Q: The target is the DUF7716 domain-containing protein from Pseudomonas agarici, with this sequence: MKKYEKILDLIKENSKIQWDSAIFCNLKSWENEPENCEIIILEGDDELEDLGDIYNHIPKLALSLNVRQLLDIETLRSVIAAQNKVNPKSGVYDYVHAINHYREYDSFFELDPN

The starting design is a 74-residue minibinder: RNFHFEPGEMKRIVVEEEELGKVLRELAEYGERLTRRHPNYVLMINVRRKPDGRYIIFVKKVTKAYLEIFRELQ

Here is the predicted structure of the unmutated complex.
């Protein structure tokens, strides 16, 4: 398990995260103040497949920390790369918008046709 | 079989070695139906063998643009 104080910290170091990891946060905190939302990384099968809620596929660690999945790490990497193609000078709010767009539409902001 | 994907969801399916081929065929058939219905989407499937001899299948619904970016990141 890894922790980041905010999404930009994860974005800077995303290449160092194990490929089979997933990104968790308190989704209310993400909705209200995404730039300062604490980010939890659950790493690999040991953390992600040790379920506390089997019906909803929620890991025990996620339940205990009251966090839910935002994206998997590979999807985050692709979203960031896509956003950098759209705007090479992207800031935190551009990445937040791109993440939220992907979570809603299962496609990239601007790069994917509608 | 019906596979439901939330946006951005990556499914992890743990299978015994004996079931791996069957599950992969079911996923491939679903993937063909998905792409036929939504030509911009495909299933991306990766398989890893666990230390205990079982397999874990990682599967997600992605766009063709996603595949291009994913290959560039390799």
């Amino acid at each position: 398990m890894k922790k980041y104080e905010k999404i930009l910290d994860l974005i800077k170091e995303n290449s160092k995260i194990q490929w089979d990891s997933a990104i968790f946060c308190n989704l209310k905190s993400w909705e209200n103040e995404p730039e300062n939302c604490e980010i939890i990384i659950l790493e690999g099968d040991d953390e992600l497949e040790d379920l506390g809620d089997i019906y909803n596929h929620i890991p025990k660690l996620a339940l205990s920390l009251n966090v839910r999945q935002l994206l998997d790490i590979e999807t985050l990497r692709s979203v960031i790369a896509a956003q950098n193609k759209v705007n090479p000078k992207s800031g935190v709010y551009d990445y937040v918008h791109a993440i939220n767009h992907y979570r809603e539409y299962d496609s990239f902001f601007e790069l994917d046709p509608n | 079989r019906n596979f439901h994907f939330e946006p951005g969801e990556m499914k992890r399916i743990v299978v015994e070695e004996e079931e791996l081929g069957k599950v992969l065929r079911e996923l491939a058939e679903y993937g063909e139906r998905l792409t036929r219905r939504h030509p911009n989407y495909v299933l991306m499937i990766n398989v890893r063998r666990k230390p205990d001899g079982r397999y874990i299948i990682f599967v997600k619904k992605v766009t063709k643009a996603y595949l291009e970016i994913f290959r560039e990141l390799q």

A: Every structure and binding outcome here is computed, and none has been measured.

Q: I need a binder at least as good as the starting design. Does P7S+R12E+F70I clear that bar?

A: No, it is predicted to fall far short, with no reliable bound arrangement. In the starting binder, P7 rests against the target's E104 and D106, F70 against its E74, and R12 forms a salt bridge with its E49. Reversing a charge beside an acidic surface is a plausible cause, but the mutations are not separated.

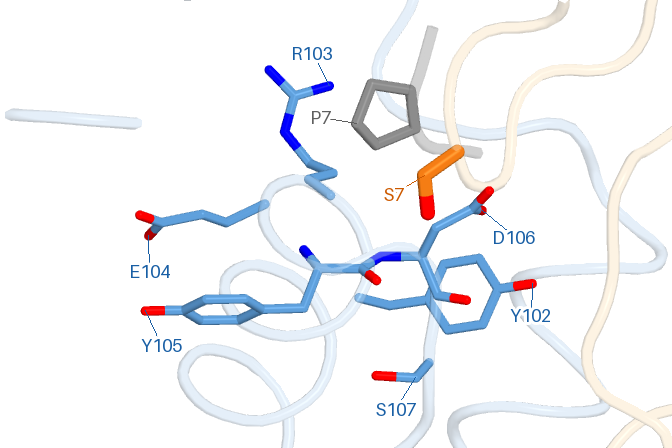
P7S laid onto the earlier pose near R103, E104 and D106, with the old side chain gray, the new one orange and target residues blue. Here and below, any dashes link polar atoms that lie close in one sampled model; the description keeps to bonds found in a majority of the models.

Q: After K61R+Y66H, how well is the binder predicted to bind?

A: Probably better than before. On the binder's third strand, R61 keeps the lysine's salt bridge to target D106. In its second helix, H66 still sits against target S78, Y102 and F108, and adds hydrogen bonds to E74, S78 and Y102. A small polar ring may suit this partly polar pocket, though either mutation could be responsible. This becomes the current lead.

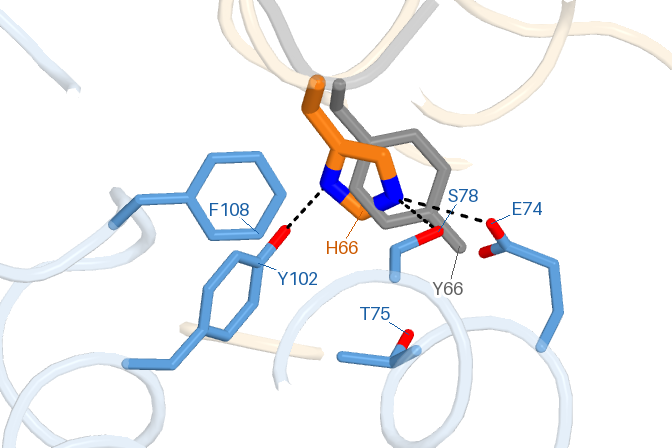
Y66H among target residues E74, T75, S78, Y102 and F108.

Q: If we make E72A+L73Y, do we lose predicted affinity?

A: Yes, predicted affinity falls sharply. Alanine removes the salt bridge from binder E72 to target K85. The neighbouring L73 lies against target R77 and A81, whereas tyrosine meets S78, A81 and A82. The binder shifts, perhaps to accommodate the ring, and its G8 and Y41 lose hydrogen bonds to target D106.

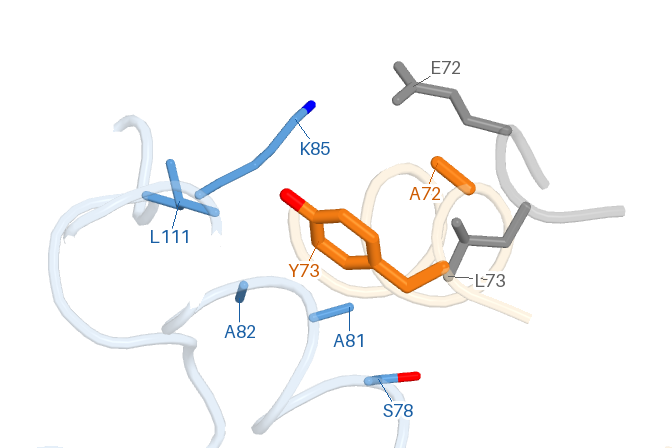
L73Y and E72A near target S78, A81, A82 and K85, with the old binder laid onto the new pose.

Q: What would you expect from R61K+L73F?

A: Much weaker binding is expected. Back as lysine, binder residue 61 hardly reaches target D106, while F73 trades target R77 for S78 and the binder again moves. Lysine made that salt bridge in the starting design, so the bulky ring is a reasonable suspect, though it is not tested alone.

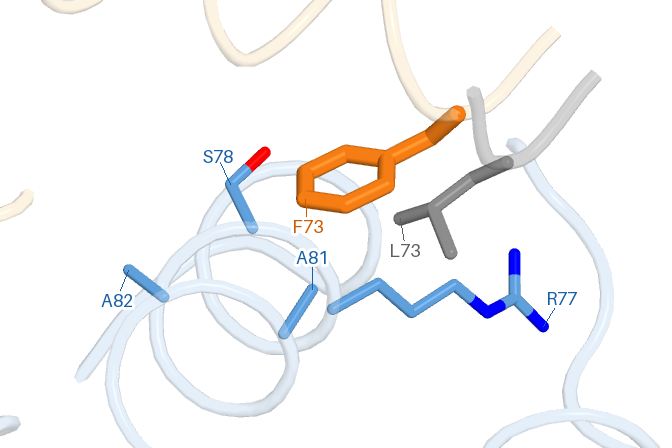
L73F beside target R77, S78, A81 and A82.

Q: Would E9I be expected to bind less well than the current lead?

A: No, better binding is predicted. The glutamate in this binder loop has no lasting target contact, but isoleucine packs against target Q69. Next door, binder G8 exchanges its hydrogen bond to target D106 for a backbone-to-backbone one with target D72. Added packing and less negative charge near an acidic surface may both help. E9I joins the current lead.

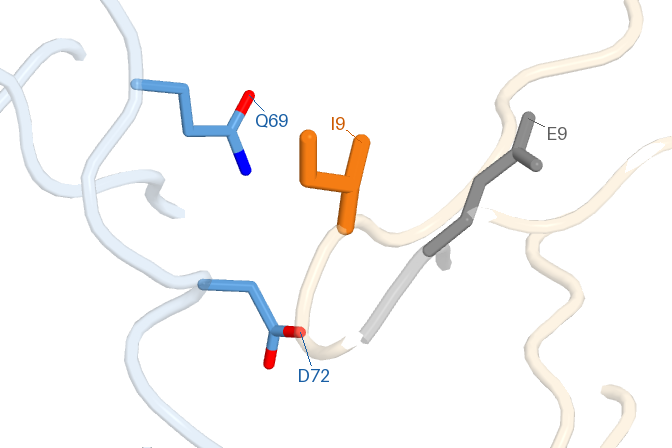
E9I near target Q69 and D72.

Q: Does Y41R+A65I at least equal the current lead?

A: Yes, it is predicted to roughly match it. On the binder's second strand, R41 keeps the tyrosine's contacts with target D106, adding a salt bridge there and a hydrogen bond to the backbone of Y105. Binder I65 packs against target F108 and D112, which alanine only grazes. The extra contacts bring no clear gain, and neither mutation is kept.

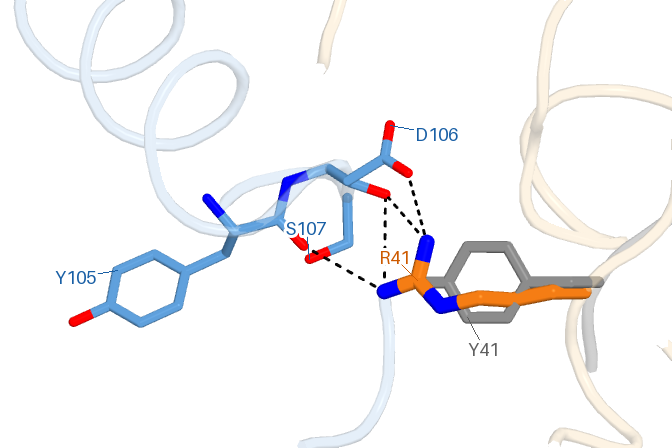
Y41R beside target Y105, D106 and S107.

Q: How well does the binder do after G8D?

A: It is predicted to bind far less well. The aspartate gains a salt bridge with target R103, but the backbone hydrogen bond to target D72 disappears, as does binder I9's packing on target Q69. Glycine permits backbone shapes that other residues resist, and this loop may need one to lie against the target.

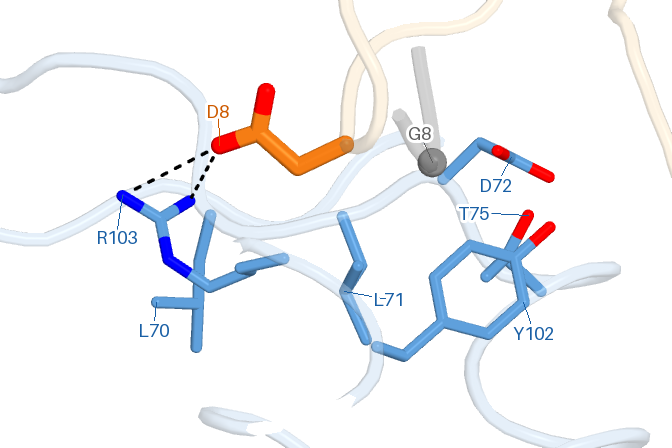
G8D near target L71, D72, Y102 and R103.

Q: Does M10E+Y41R+H66Q cost us predicted affinity?

A: Yes, the predicted loss is large. Binder M10 packs against target W19 and D72, while glutamate gives up W19 and brings negative charge close to D72 and E74. Binder Q66 keeps hydrogen bonds to target S78 and Y102 but loses E74, and R41 bonds to the Y105 backbone instead of D106. Since Y41R was tolerated earlier, charge repulsion and the missing ring at 66 are the likelier causes.

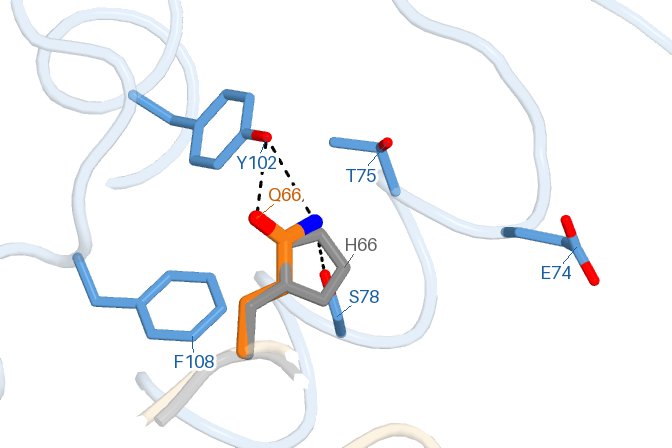
H66Q among target E74, T75, S78, Y102 and F108.

Q: What should we expect if T63N+F70N is applied?

A: Much weaker binding is predicted. Binder T63, on the third strand, packs against target S107 and D112 and hydrogen-bonds to D112. Asparagine loses all of this and just brushes D106. Binder N70 gains a hydrogen bond to target S78 but gives up the phenylalanine's packing on E74. Either loss could matter.

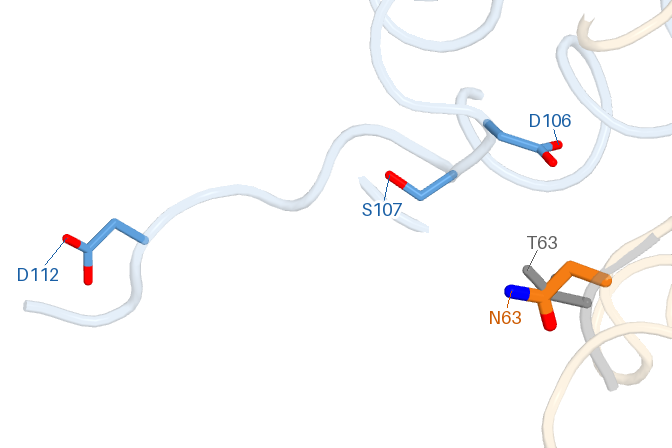
T63N near target D106, S107 and D112.

Q: Would K60L be expected to bind less well than the current lead?

A: Yes, far weaker binding is predicted. From the binder's third strand, K60 forms salt bridges with target D72 and E74 and a hydrogen bond with T75. Leucine can make none of these and has only a glancing contact with T75. As the sole mutation, it suggests that this acidic patch needs a positive partner.

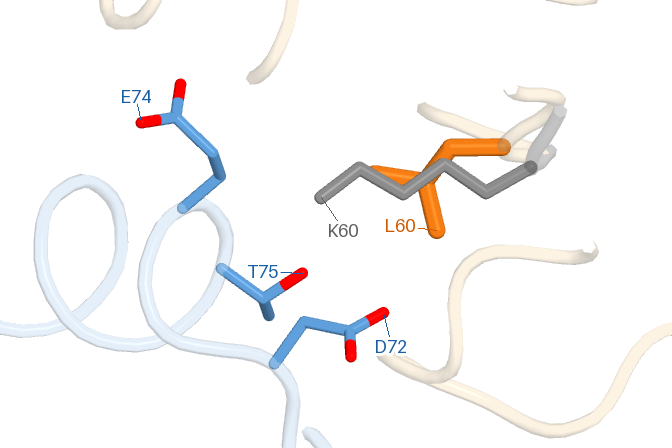
K60L facing target D72, E74 and T75.

Q: Is I9P+F58R+I69L at least as good as the current lead?

A: No, it is predicted to fall short. Binder P9 still touches target Q69, but the neighbouring G8 loses its backbone bond to target D72, perhaps because proline constrains the loop. Binder R58 keeps target W19 and swaps packing on D20 for a salt bridge with E74. Binder L69 retains the isoleucine's contacts and adds target A81. No single cause stands out.

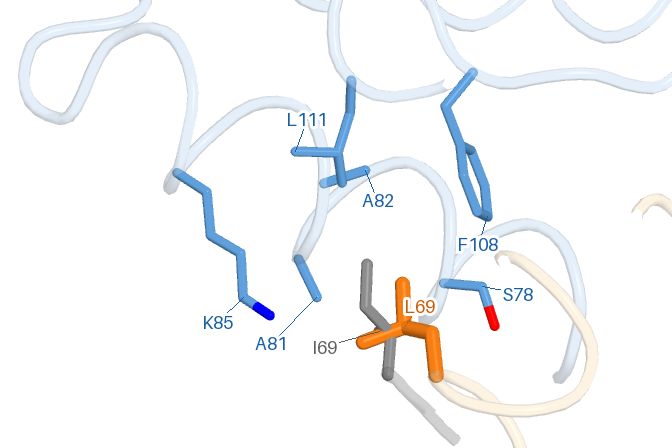
I69L among target S78, A81, A82 and F108.

Q: After R12K+Y41E+F70L, how well is it expected to bind?

A: Probably far less well, as no convincing complex is predicted. In the current lead, binder R12 pairs with target D45 and packs on L48, Y41 hydrogen-bonds to the backbone of target D106, and F70 covers target E74. Glutamate at 41 could be repelled by D106, but the other mutations may contribute.

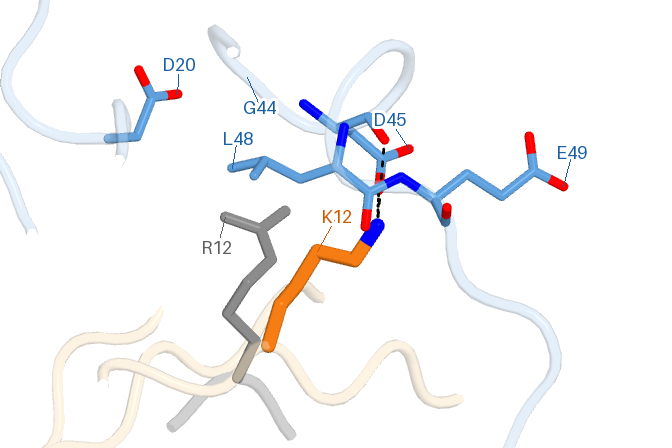
R12K near target D20, D45, L48 and E49.

Q: If we make A65M+L73H, is computed affinity lost?

A: Yes, predicted affinity drops steeply. Binder M65 reaches target F108, L111 and D112, gaining contact over alanine. Binder H73 keeps target A81 but loses the leucine's contact with R77. A larger residue at 65 was tolerated before, which points tentatively to position 73, although methionine may behave differently from isoleucine.

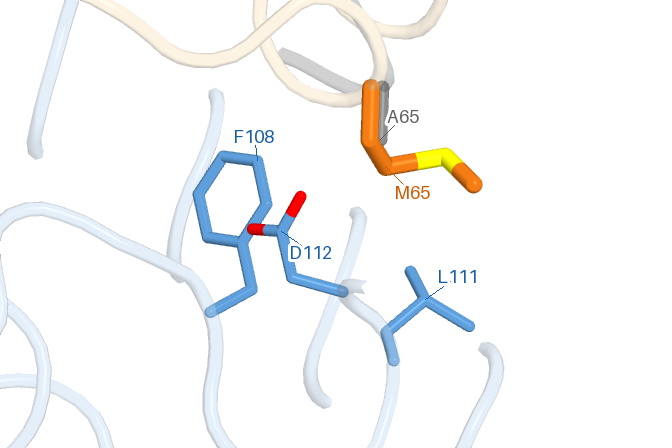
A65M beside target F108, L111 and D112.

Q: What would you expect from H38M+N46R+H66F?

A: Stronger binding is expected. Binder loop residue 38 makes no steady target contact in either form. On the second strand, R46 keeps the asparagine's packing on target W19 and adds a salt bridge with E74. Binder F66 gives up the histidine's hydrogen bonds but still packs against target T75, S78, Y102 and F108, so those bonds appear dispensable. The credit cannot be divided, and all three mutations enter the current lead.

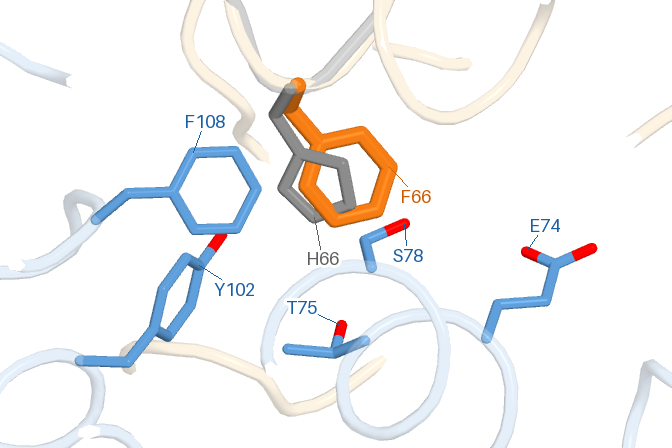
H66F among target E74, T75, S78, Y102 and F108.

Q: Would F66L+E72L+L73A be expected to bind less well than the current lead?

A: Yes, much weaker binding is predicted. Binder L66 touches only target F108, L72 cannot form the salt bridge to target K85, and A73 no longer reaches R77 or A81. Binder T63 also comes away from target S107 and D112. The second helix seems to lose its hold at several points together.

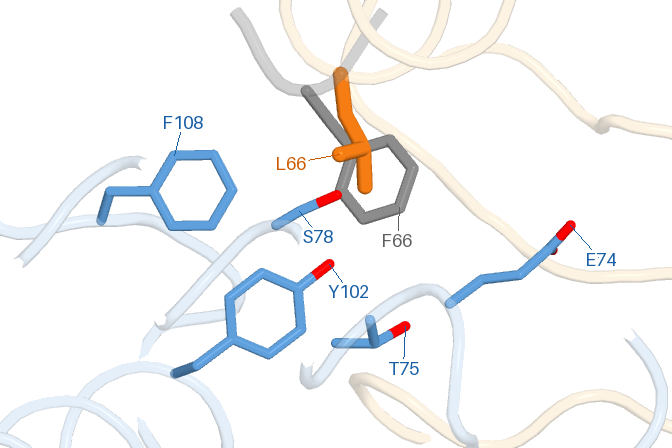
F66L near target T75, S78, Y102 and F108.

Q: Does I9H+F58L+T63R meet the bar set by the current lead?

A: No, it misses by a wide margin in the predictions. Binder H9 keeps packing on target Q69 and adds a hydrogen bond to its backbone, while L58 retains W19 and D20. Binder R63, however, leaves target S107 and D112 for Y105 and D106. The binder shifts, and its M10 loses target W19 and D20. The long arginine may fit poorly where threonine sat, but its effect is not isolated.

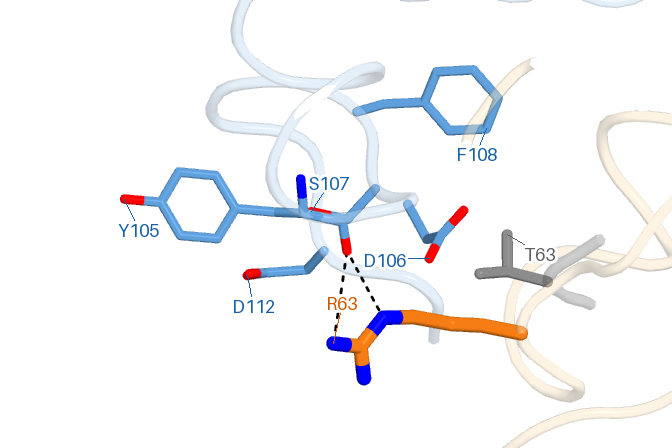
T63R near target Y105, D106, S107 and D112.

Q: After F66M, how well is the binder predicted to bind?

A: Probably far less well than before. Methionine touches the same target residues as phenylalanine, T75, S78, Y102 and F108, so its own contacts do not explain the drop. Nearby, binder T63 loses target S107 and D112, as it did in the variant containing F66L. A flat, rigid ring at 66 may help seat this whole region.

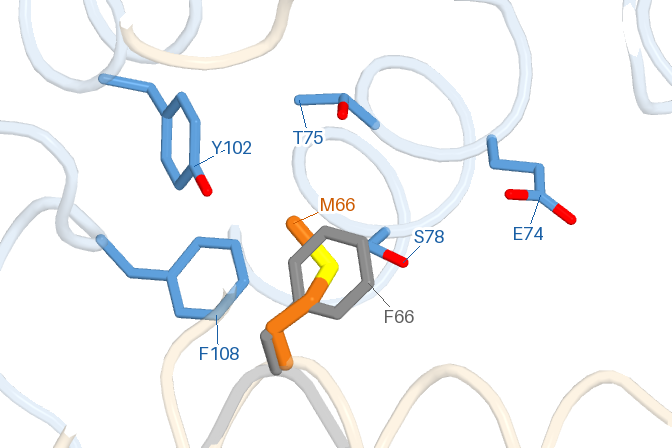
F66M among target E74, T75, S78, Y102 and F108.

Q: Which design comes out best, and what does this target want from a binder?

A: The best carries E9I+H38M+N46R+K61R+Y66F and is predicted to bind far better than the starting design, with a confidently modelled interface. Its sequence is: RNFHFEPGIMKRIVVEEEELGKVLRELAEYGERLTRRMPNYVLMIRVRRKPDGRYIIFVKRVTKAFLEIFRELQ

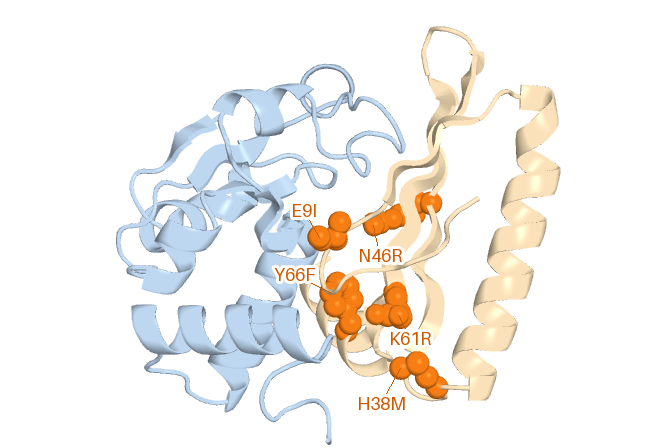
The whole final complex, with the target pale blue, the binder pale orange and side chains that differ from the start as orange spheres.

The predictions favor positive side chains facing the target's acidic residues. Binder K60 pairs with target D72 and E74, binder R46 with E74, R61 with D106, and R12 and R48 with D45. Of these, K60 has the most direct support.

In the binder's loop, they favor glycine at 8, bonded to the backbone of target D72, isoleucine at 9 against target Q69, and methionine at 10. Binder M10 and F58 both cover target W19 and D20.

In the second helix, they favor an aromatic ring at 66 against target Y102 and F108, with nearby T63 bonded to target D112. They also favor keeping binder I69 against target S78 and A82, F70 on E74, E72 paired with K85, and L73 on R77 and A81, though these positions and T63 change only alongside other mutations.

The predictions argue against acidic residues at binder positions 8, 10, 12 and 41, an uncharged residue at 60, flexible replacements for the ring at 66, and rings or alanine at 73. Only the warnings for 8, 60 and 66 rest on single mutations. Extra contacts alone, such as those at 41 and 65, do not ensure better predicted binding.